Nanobody mutations against an Armatimonas ribosomal subunit interface protein

The target was a ribosomal subunit interface protein from Armatimonas, possibly a single domain of it. The site was a largely helical surface with both hydrophobic and charged side chains.

Target sequence: MNIQVQGRHLVVSDVLRQHAELVLQRLGRQFPAIRHGHITLTLGRQEHQVDIRVWAEGLDLRSEAHGEDLYAALSRAAGKLERRLQKGNDRNYRFGNHHGQHATLRCPDQRPLARLRPET

Starting nanobody: QVQLVESGGGSVQAGGSLRLSCAASGTISSINAMGWFRQAPGKEREGVAALNLLFFRTYYADSVKGRFTVSLDNAKNTVYLQMNSLKPEDTALYYCAASTSLDGERLWKGNADYWGQGTQVTVSA

The predicted pose of the binder on its target:
């Protein structure tokens, strides 16, 4: 998956960028059909906003969320997309069928010796 | 497909310490948060501490802040709860819980996908 992270009213630190990318990488592991993702992090006065947009063949999904900090907003925005993609997969959305394998769209890690926390 | 096994419970006098362990196995790469809940007799289950595995954020109930610490041993796939300065009010059945949601607040709000069987902590005066 190709991931872009953009800041509005802030310079995105390496740590913040890595965390945003990790969230989208986790989403891509559940939904391998996603080809591209864009994250916009907007710093506000009282609350912050995160916008996430993902593309797969024949599908363009967006979410936004607000929070008292960017990590809370990022987590909420990602959770909204996750739920929409899960519902689409359960209700026969099309982009996961190009290989005839719905199982690859929501695929829990089956590998032995997996770690609770991914190494970045 | 995730199993959570708690250990480290027991009896201790007030002011003492215990460390709880929760070993995770199965499809654990799907887990994005782990935490600890407790239930005393006649009370509702409440959140004690939680760890977001993506952002390394910790959450604590106000009643345990400064006394309890949640941590991860990633090599052992084990989350710990270090409990210091224990009080009789901490007496409860302690549960490990895990969430697969990317929304890191779901576990803290009590929305877990997996639960352990619990381990008893008893703090005598």
């Amino acid at each position: 998956m190709n991931i872009q992270v953009q800041g509005r009213h802030l310079v995105v630190s390496d740590v913040l960028r890595q965390h945003a990318e990790l969230v989208l990488q986790r989403l891509g592991r559940q939904f391998p059909a996603i080809r591209h993702g864009h994250i916009t992090l907007t710093l506000g006065r009282q609350e912050h906003q995160v916008d996430i947009r993902v593309w797969a063949e024949g599908l363009d999904l967006r979410s936004e969320a607000h929070g008292e900090d960017l990590y809370a907003a990022l987590s909420r925005a990602a959770g909204k997309l996750e739920r929409r993609l899960q519902k689409g997969n359960d209700r026969n959305y099309r982009f996961g069928n190009h290989h005839g394998q719905h199982a690859t769209l929501r695929c829990p890690d089956q590998r032995p010796l997996a770690r609770l926390r991914p190494e970045t | 497909q995730v199993q959570l096994v708690e250990s480290g419970g027991g009896s201790v006098q007030a002011g003492g310490s215990l460390r709880l362990s929760c070993a995770a196995s199965g499809t654990i790469s799907s887990i994005n948060a782990m935490g600890w809940f407790r239930q005393a007799p006649g009370k509702e289950r409440e959140g004690v501490a939680a760890l977001n595995l993506l952002f390394f954020r910790t959450y604590y109930a106000d009643s345990v802040k400064g006394r309890f610490t949640v941590s991860l041993d990633n090599a052992k796939n084990t989350v710990y709860l270090q409990m210091n300065s224990l009080k009789p009010e901490d007496t409860a059945l302690y549960y490990c819980a895990a969430s697969t949601s990317l929304d890191g607040e779901r576990l803290w709000k009590g929305n877990a996908d997996y639960w352990g069987q619990g381990t008893q902590v008893t703090v005598s005066a």

Numbering is sequential along each chain, with no antibody scheme. The site spanned target residues H19 to Q30 and D69 to R83, and the starting nanobody also reached A114 to R117 near the C terminus. All structures were modeled, so every effect on binding is a prediction. Each round mutated the best nanobody so far, called the parent.

Round 1. R57F replaced a CDR2 arginine that formed a salt bridge with target D69. Predicted binding was reduced, and the parent was kept. The nanobody shifted, with F57 against target Y71 and its D103 against target R76. These contacts apparently did not repay the lost charge pair in this background.

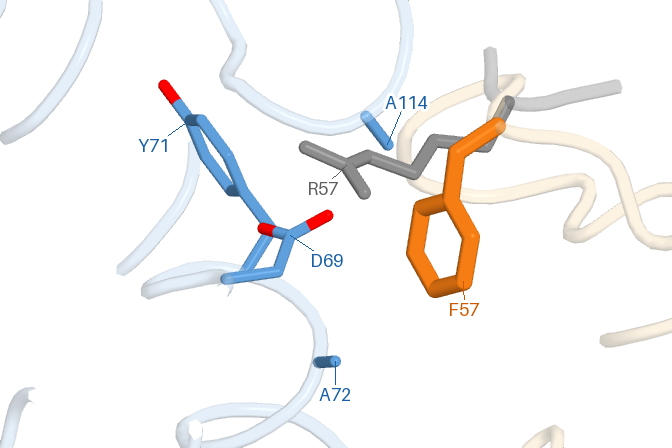
R57F near target D69, Y71 and A72, with the old side chain gray, the new one orange and target residues blue. Throughout, dashed lines are the polar contacts of just the one model drawn; the text follows the consensus of the predictions, so the two can differ.

Round 2. I28L/E105G changed a CDR1 residue lying against target A114, R115 and L116, and a CDR3 glutamate that paired with target R76 but sat near acidic E68. Predicted binding was essentially unchanged, so neither mutation was kept. L28 touched only L116, and G105 made no stable contact. Relief of repulsion from E68 may have offset the lost salt bridge.

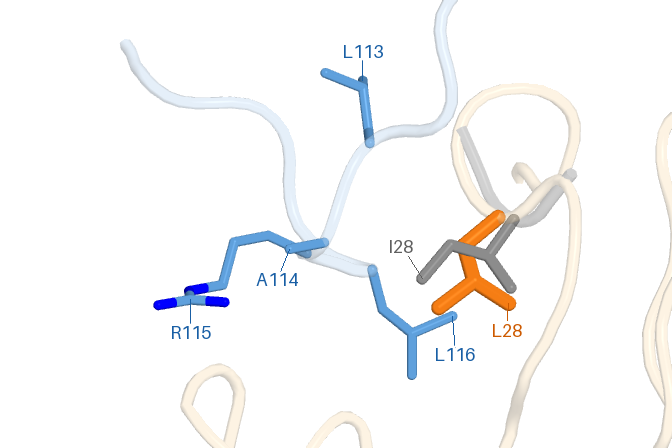
I28L beside target A114, R115 and L116.

Round 3. G104S added a side chain to a CDR3 glycine whose backbone hydrogen-bonded to target S75. The predicted effect was positive, and the variant became the parent. Serine kept that bond and added another to S75. The pose also moved, bringing nanobody L54, R57 and D103 against target V23, A72 and S75, respectively. The small hydroxyl probably helped seat the loop.

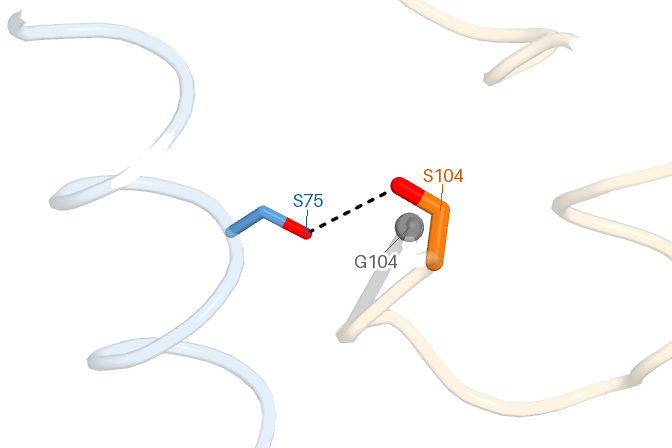
G104S beside target S75.

Round 4. E105R reversed the charge of the CDR3 residue that lay along target R76 and formed a salt bridge with it. The variant was far less likely to bind, by the model, and was dropped. R105 still met R76, now positive against positive, and the shifted nanobody lost its contacts with target V23 and A72. Repulsion was the likely cause, since removing the charge in round 2 had been tolerated.

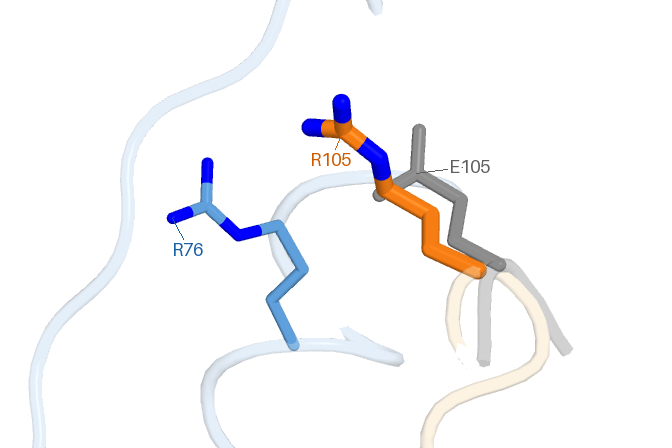
E105R beside target R76, with the parent superimposed on the variant's pose.

Round 5. T100K/E105D altered a CDR3 threonine that grazed target E82 and shortened the acid paired with target R76. Predicted binding was improved, and both mutations were carried forward. K100 only brushed target Q30 and E82, while D105 retained the packing and salt bridge with R76. The contacts changed too little to explain the gain or assign it to either mutation.

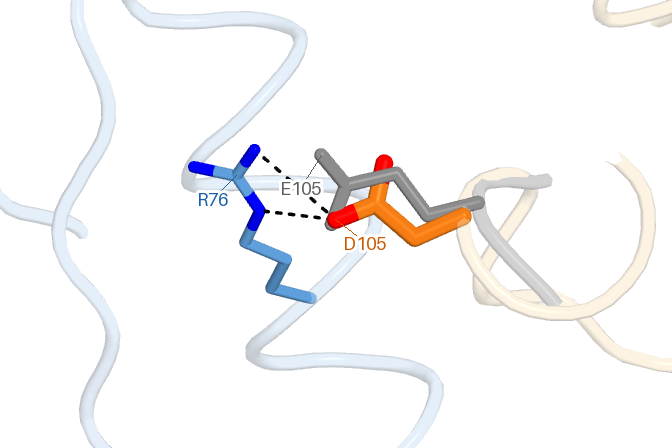
E105D beside target R76.

Round 6. D103S replaced a CDR3 aspartate resting against target S75 and R76. The predicted effect was strongly negative, and the parent stood. S103 made only glancing contact with S75, R76 and G79. The pose moved, and nanobody R57 lost its packing on target A72 and a salt bridge with E68. Aspartate probably suited this arginine-flanked spot in both reach and charge.

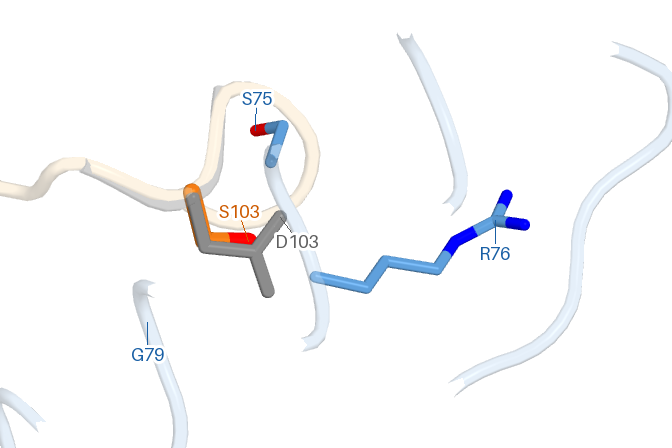
D103S near target S75, R76 and G79.

Round 7. S29D/R57F changed a CDR1 serine, hydrogen-bonded through its backbone to target R26, and the CDR2 arginine, which now paired with target E68 and D69 and lay against Y71 and A72. Predicted binding stayed about level, and the pair was not adopted. D29 kept the backbone bond, and F57 covered Y71, A72 and S75. In the shifted pose, nanobody I31, L54 and D103 lost contacts with target R26, V23 and S75, respectively. The ring's packing may have roughly balanced the losses.

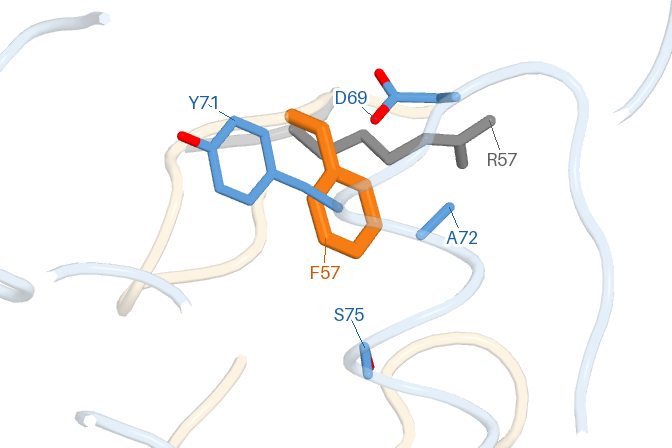
R57F near target D69, Y71, A72 and S75, with the parent superimposed on the variant's pose.

Round 8. F55L/R57F combined the same arginine replacement with a change to the CDR2 phenylalanine that sat on target H19, V23, Y71 and L74. By the model, this variant was more likely to bind, and it became the parent. L55 kept all four partners, and F57 lay across Y71, A72 and S75, although nanobody I31 lost its bond to target R26 and D103 its contact with S75. Since R57F had not helped in rounds 1 or 7, the smaller leucine may have let the neighboring ring fit better, but F55L was never tested alone.

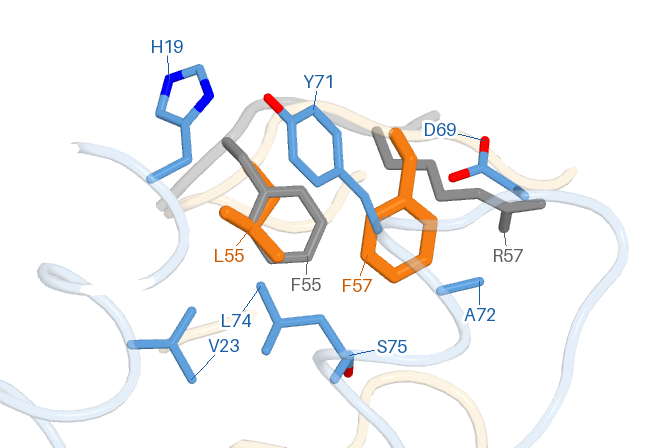
F55L and R57F near target H19, V23, Y71, A72, L74 and S75.

Round 9. L55G/F57M changed both of those CDR2 residues, the leucine on target H19, V23, Y71 and L74 and the phenylalanine on Y71, A72 and S75. Predicted binding was sharply reduced, and the variant was discarded. G55 had no lasting contact, and M57 reached only Y71 and A72, though nanobody F56 now touched H19. Uncovering the hydrophobic patch plausibly explained the drop, but the two effects were not separated.

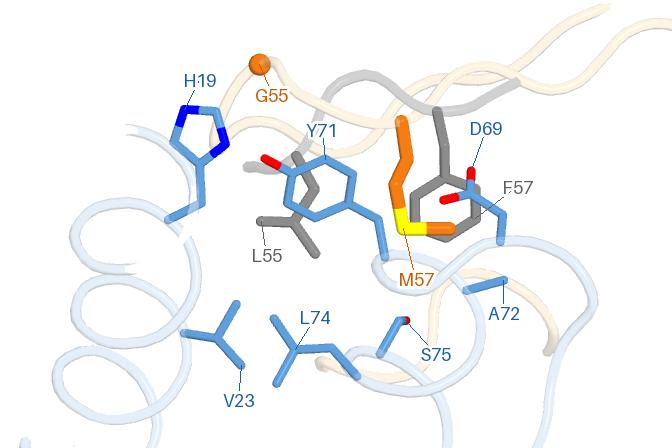
L55G and F57M near target H19, V23, Y71, A72, L74 and S75.

Round 10. D103N/D105W replaced two CDR3 aspartates. Both lay against target R76, with D103 forming a salt bridge to R83 and D105 one to R76. The predicted effect was strongly negative, leaving the parent in place. The model could not place the variant reliably. Removing both acids opposite the arginines was a plausible cause, as was the bulk of tryptophan.

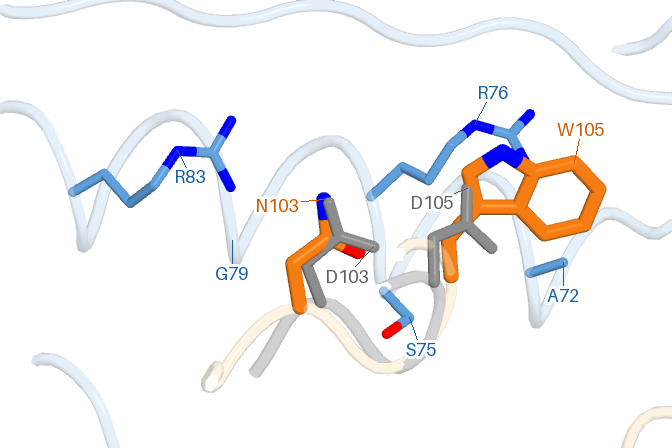
D103N and D105W near target S75, R76, G79 and R83.

Round 11. S29Q/S101K changed the CDR1 serine whose backbone bonded to target R26 and a CDR3 serine hydrogen-bonded to target E82. Predicted binding showed no clear change, and neither was retained. Q29 preserved the backbone bond, which needs no particular side chain. K101 merely grazed E82, suggesting that the serine's bond was dispensable.

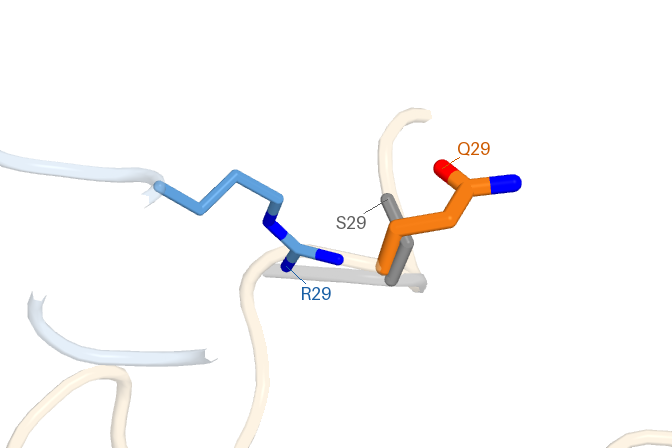
S29Q near target R29.

Round 12. L102T altered a CDR3 leucine that nestled against target R26, L27, A78 and E82 and made backbone hydrogen bonds to S75 and E82. The model rated the variant much less likely to bind, and it was set aside. In a shifted pose, T102 kept the backbone bonds and added a bond to E82, but packed only against A78. The extra polar contact apparently could not replace leucine's nonpolar reach.

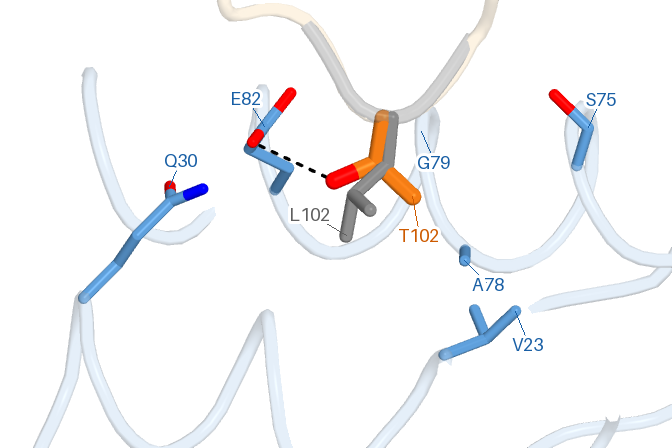
L102T near target S75, A78, G79 and E82, with the parent superimposed on the variant's pose.

Round 13. L102P changed the same leucine, with its packing from target R26 to E82 and its two backbone bonds. Predicted binding fell steeply, and the parent was kept. No dependable pose emerged. Proline is shorter, lacks a backbone NH and restricts the loop, so it probably disturbed both packing and hydrogen bonding.

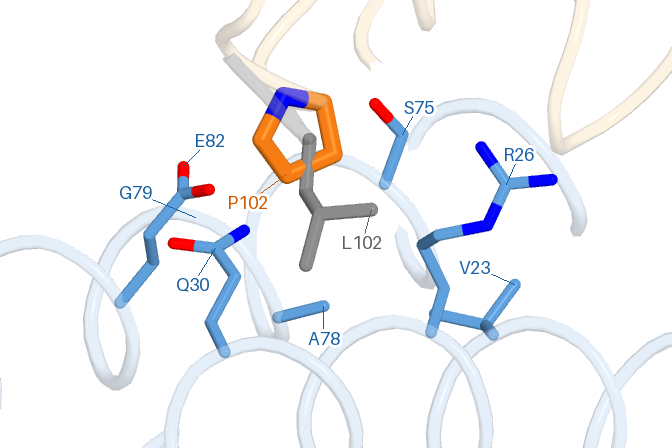
L102P near target R26, S75, A78 and E82, with the variant superimposed on the parent's pose.

Round 14. N32Y/F57R replaced a CDR1 asparagine hydrogen-bonded to target R26 and restored arginine where phenylalanine covered target Y71, A72 and S75. The predicted effect was large and negative, so neither was kept. The variant's position on the target was uncertain. Earlier parents had accommodated R57, which cast suspicion on the bulky tyrosine, although arginine may also have suited the L55 background poorly.

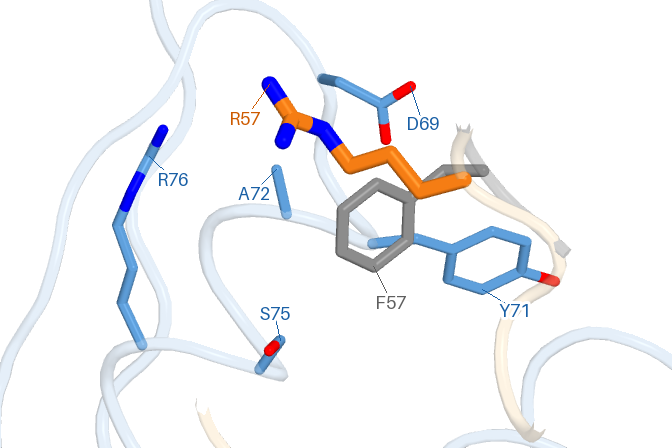
F57R near target D69, Y71, A72 and S75, with the variant superimposed on the parent's pose.

Round 15. L55M/K100N changed the CDR2 leucine on target H19, V23, Y71 and L74 and the CDR3 lysine at the edge of target E82. The variant was about as likely to bind, by the model, and did not displace the parent. M55 kept those partners and added S75, while N100 remained peripheral. A flexible hydrophobic side chain appeared to fill the patch about as well as leucine.

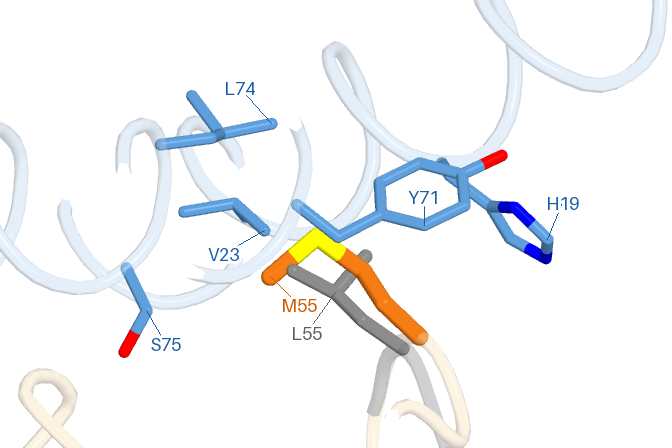
L55M near target H19, V23, Y71, L74 and S75.

Round 16. L55F/F57L swapped the CDR2 leucine on target H19, V23, Y71 and L74 with the phenylalanine on Y71, A72 and S75. Predicted binding was reduced, and the swap was not kept. F55 gained S75 but lost V23, and L57 lost S75. As the pose moved, nanobody D103 gained contact with S75 and S101 lost its bond to target E82. With composition unchanged, the placement of the ring appeared to matter.

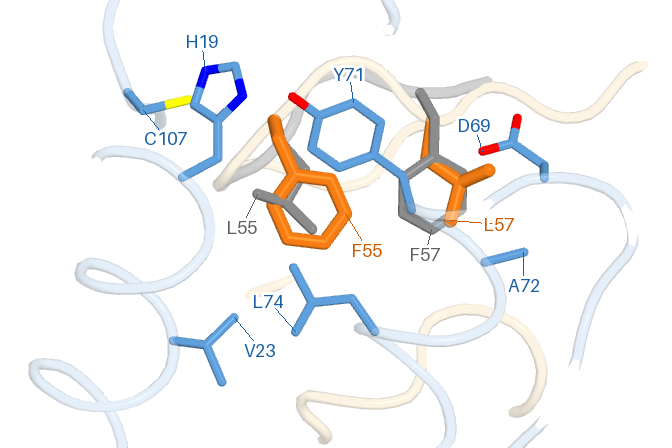
L55F and F57L near target H19, V23, Y71, A72 and L74, with the parent superimposed on the variant's pose.

The best design was the round 8 variant, carrying F55L/R57F/T100K/G104S/E105D. Its predicted binding was greatly improved over the start, and its confidently modeled interface no longer included target A114 to R117.

Final nanobody: QVQLVESGGGSVQAGGSLRLSCAASGTISSINAMGWFRQAPGKEREGVAALNLLLFFTYYADSVKGRFTVSLDNAKNTVYLQMNSLKPEDTALYYCAASKSLDSDRLWKGNADYWGQGTQVTVSA

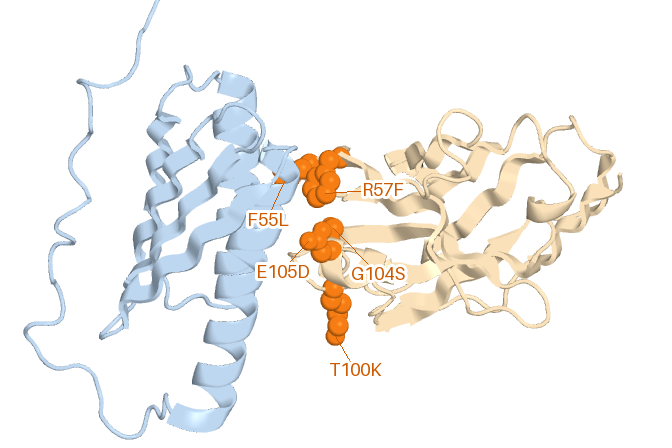
The final complex, with the target pale blue, the nanobody pale orange and side chains that differ from the start as orange spheres.

On this target, the predictions favored hydrophobic anchors alongside an acidic stretch of CDR3. Nanobody position 55 suited leucine or methionine on target H19, V23, Y71 and L74, paired with phenylalanine at 57 over Y71, A72 and S75. Position 102 called for leucine, reaching target L27 and A78 with its backbone free to hydrogen-bond. Aspartates at 103 and 105 complemented target R83 and R76, serine at 104 suited S75, and N32 supplied a bond to R26. Nanobody positions 29, 100 and 101 appeared tolerant. The predictions argued against positive charge at 105, threonine or proline at 102, and serine at 103. Glycine at 55 and bulky aromatics at 32 or 105 were also disfavored, though each was tested only alongside another mutation.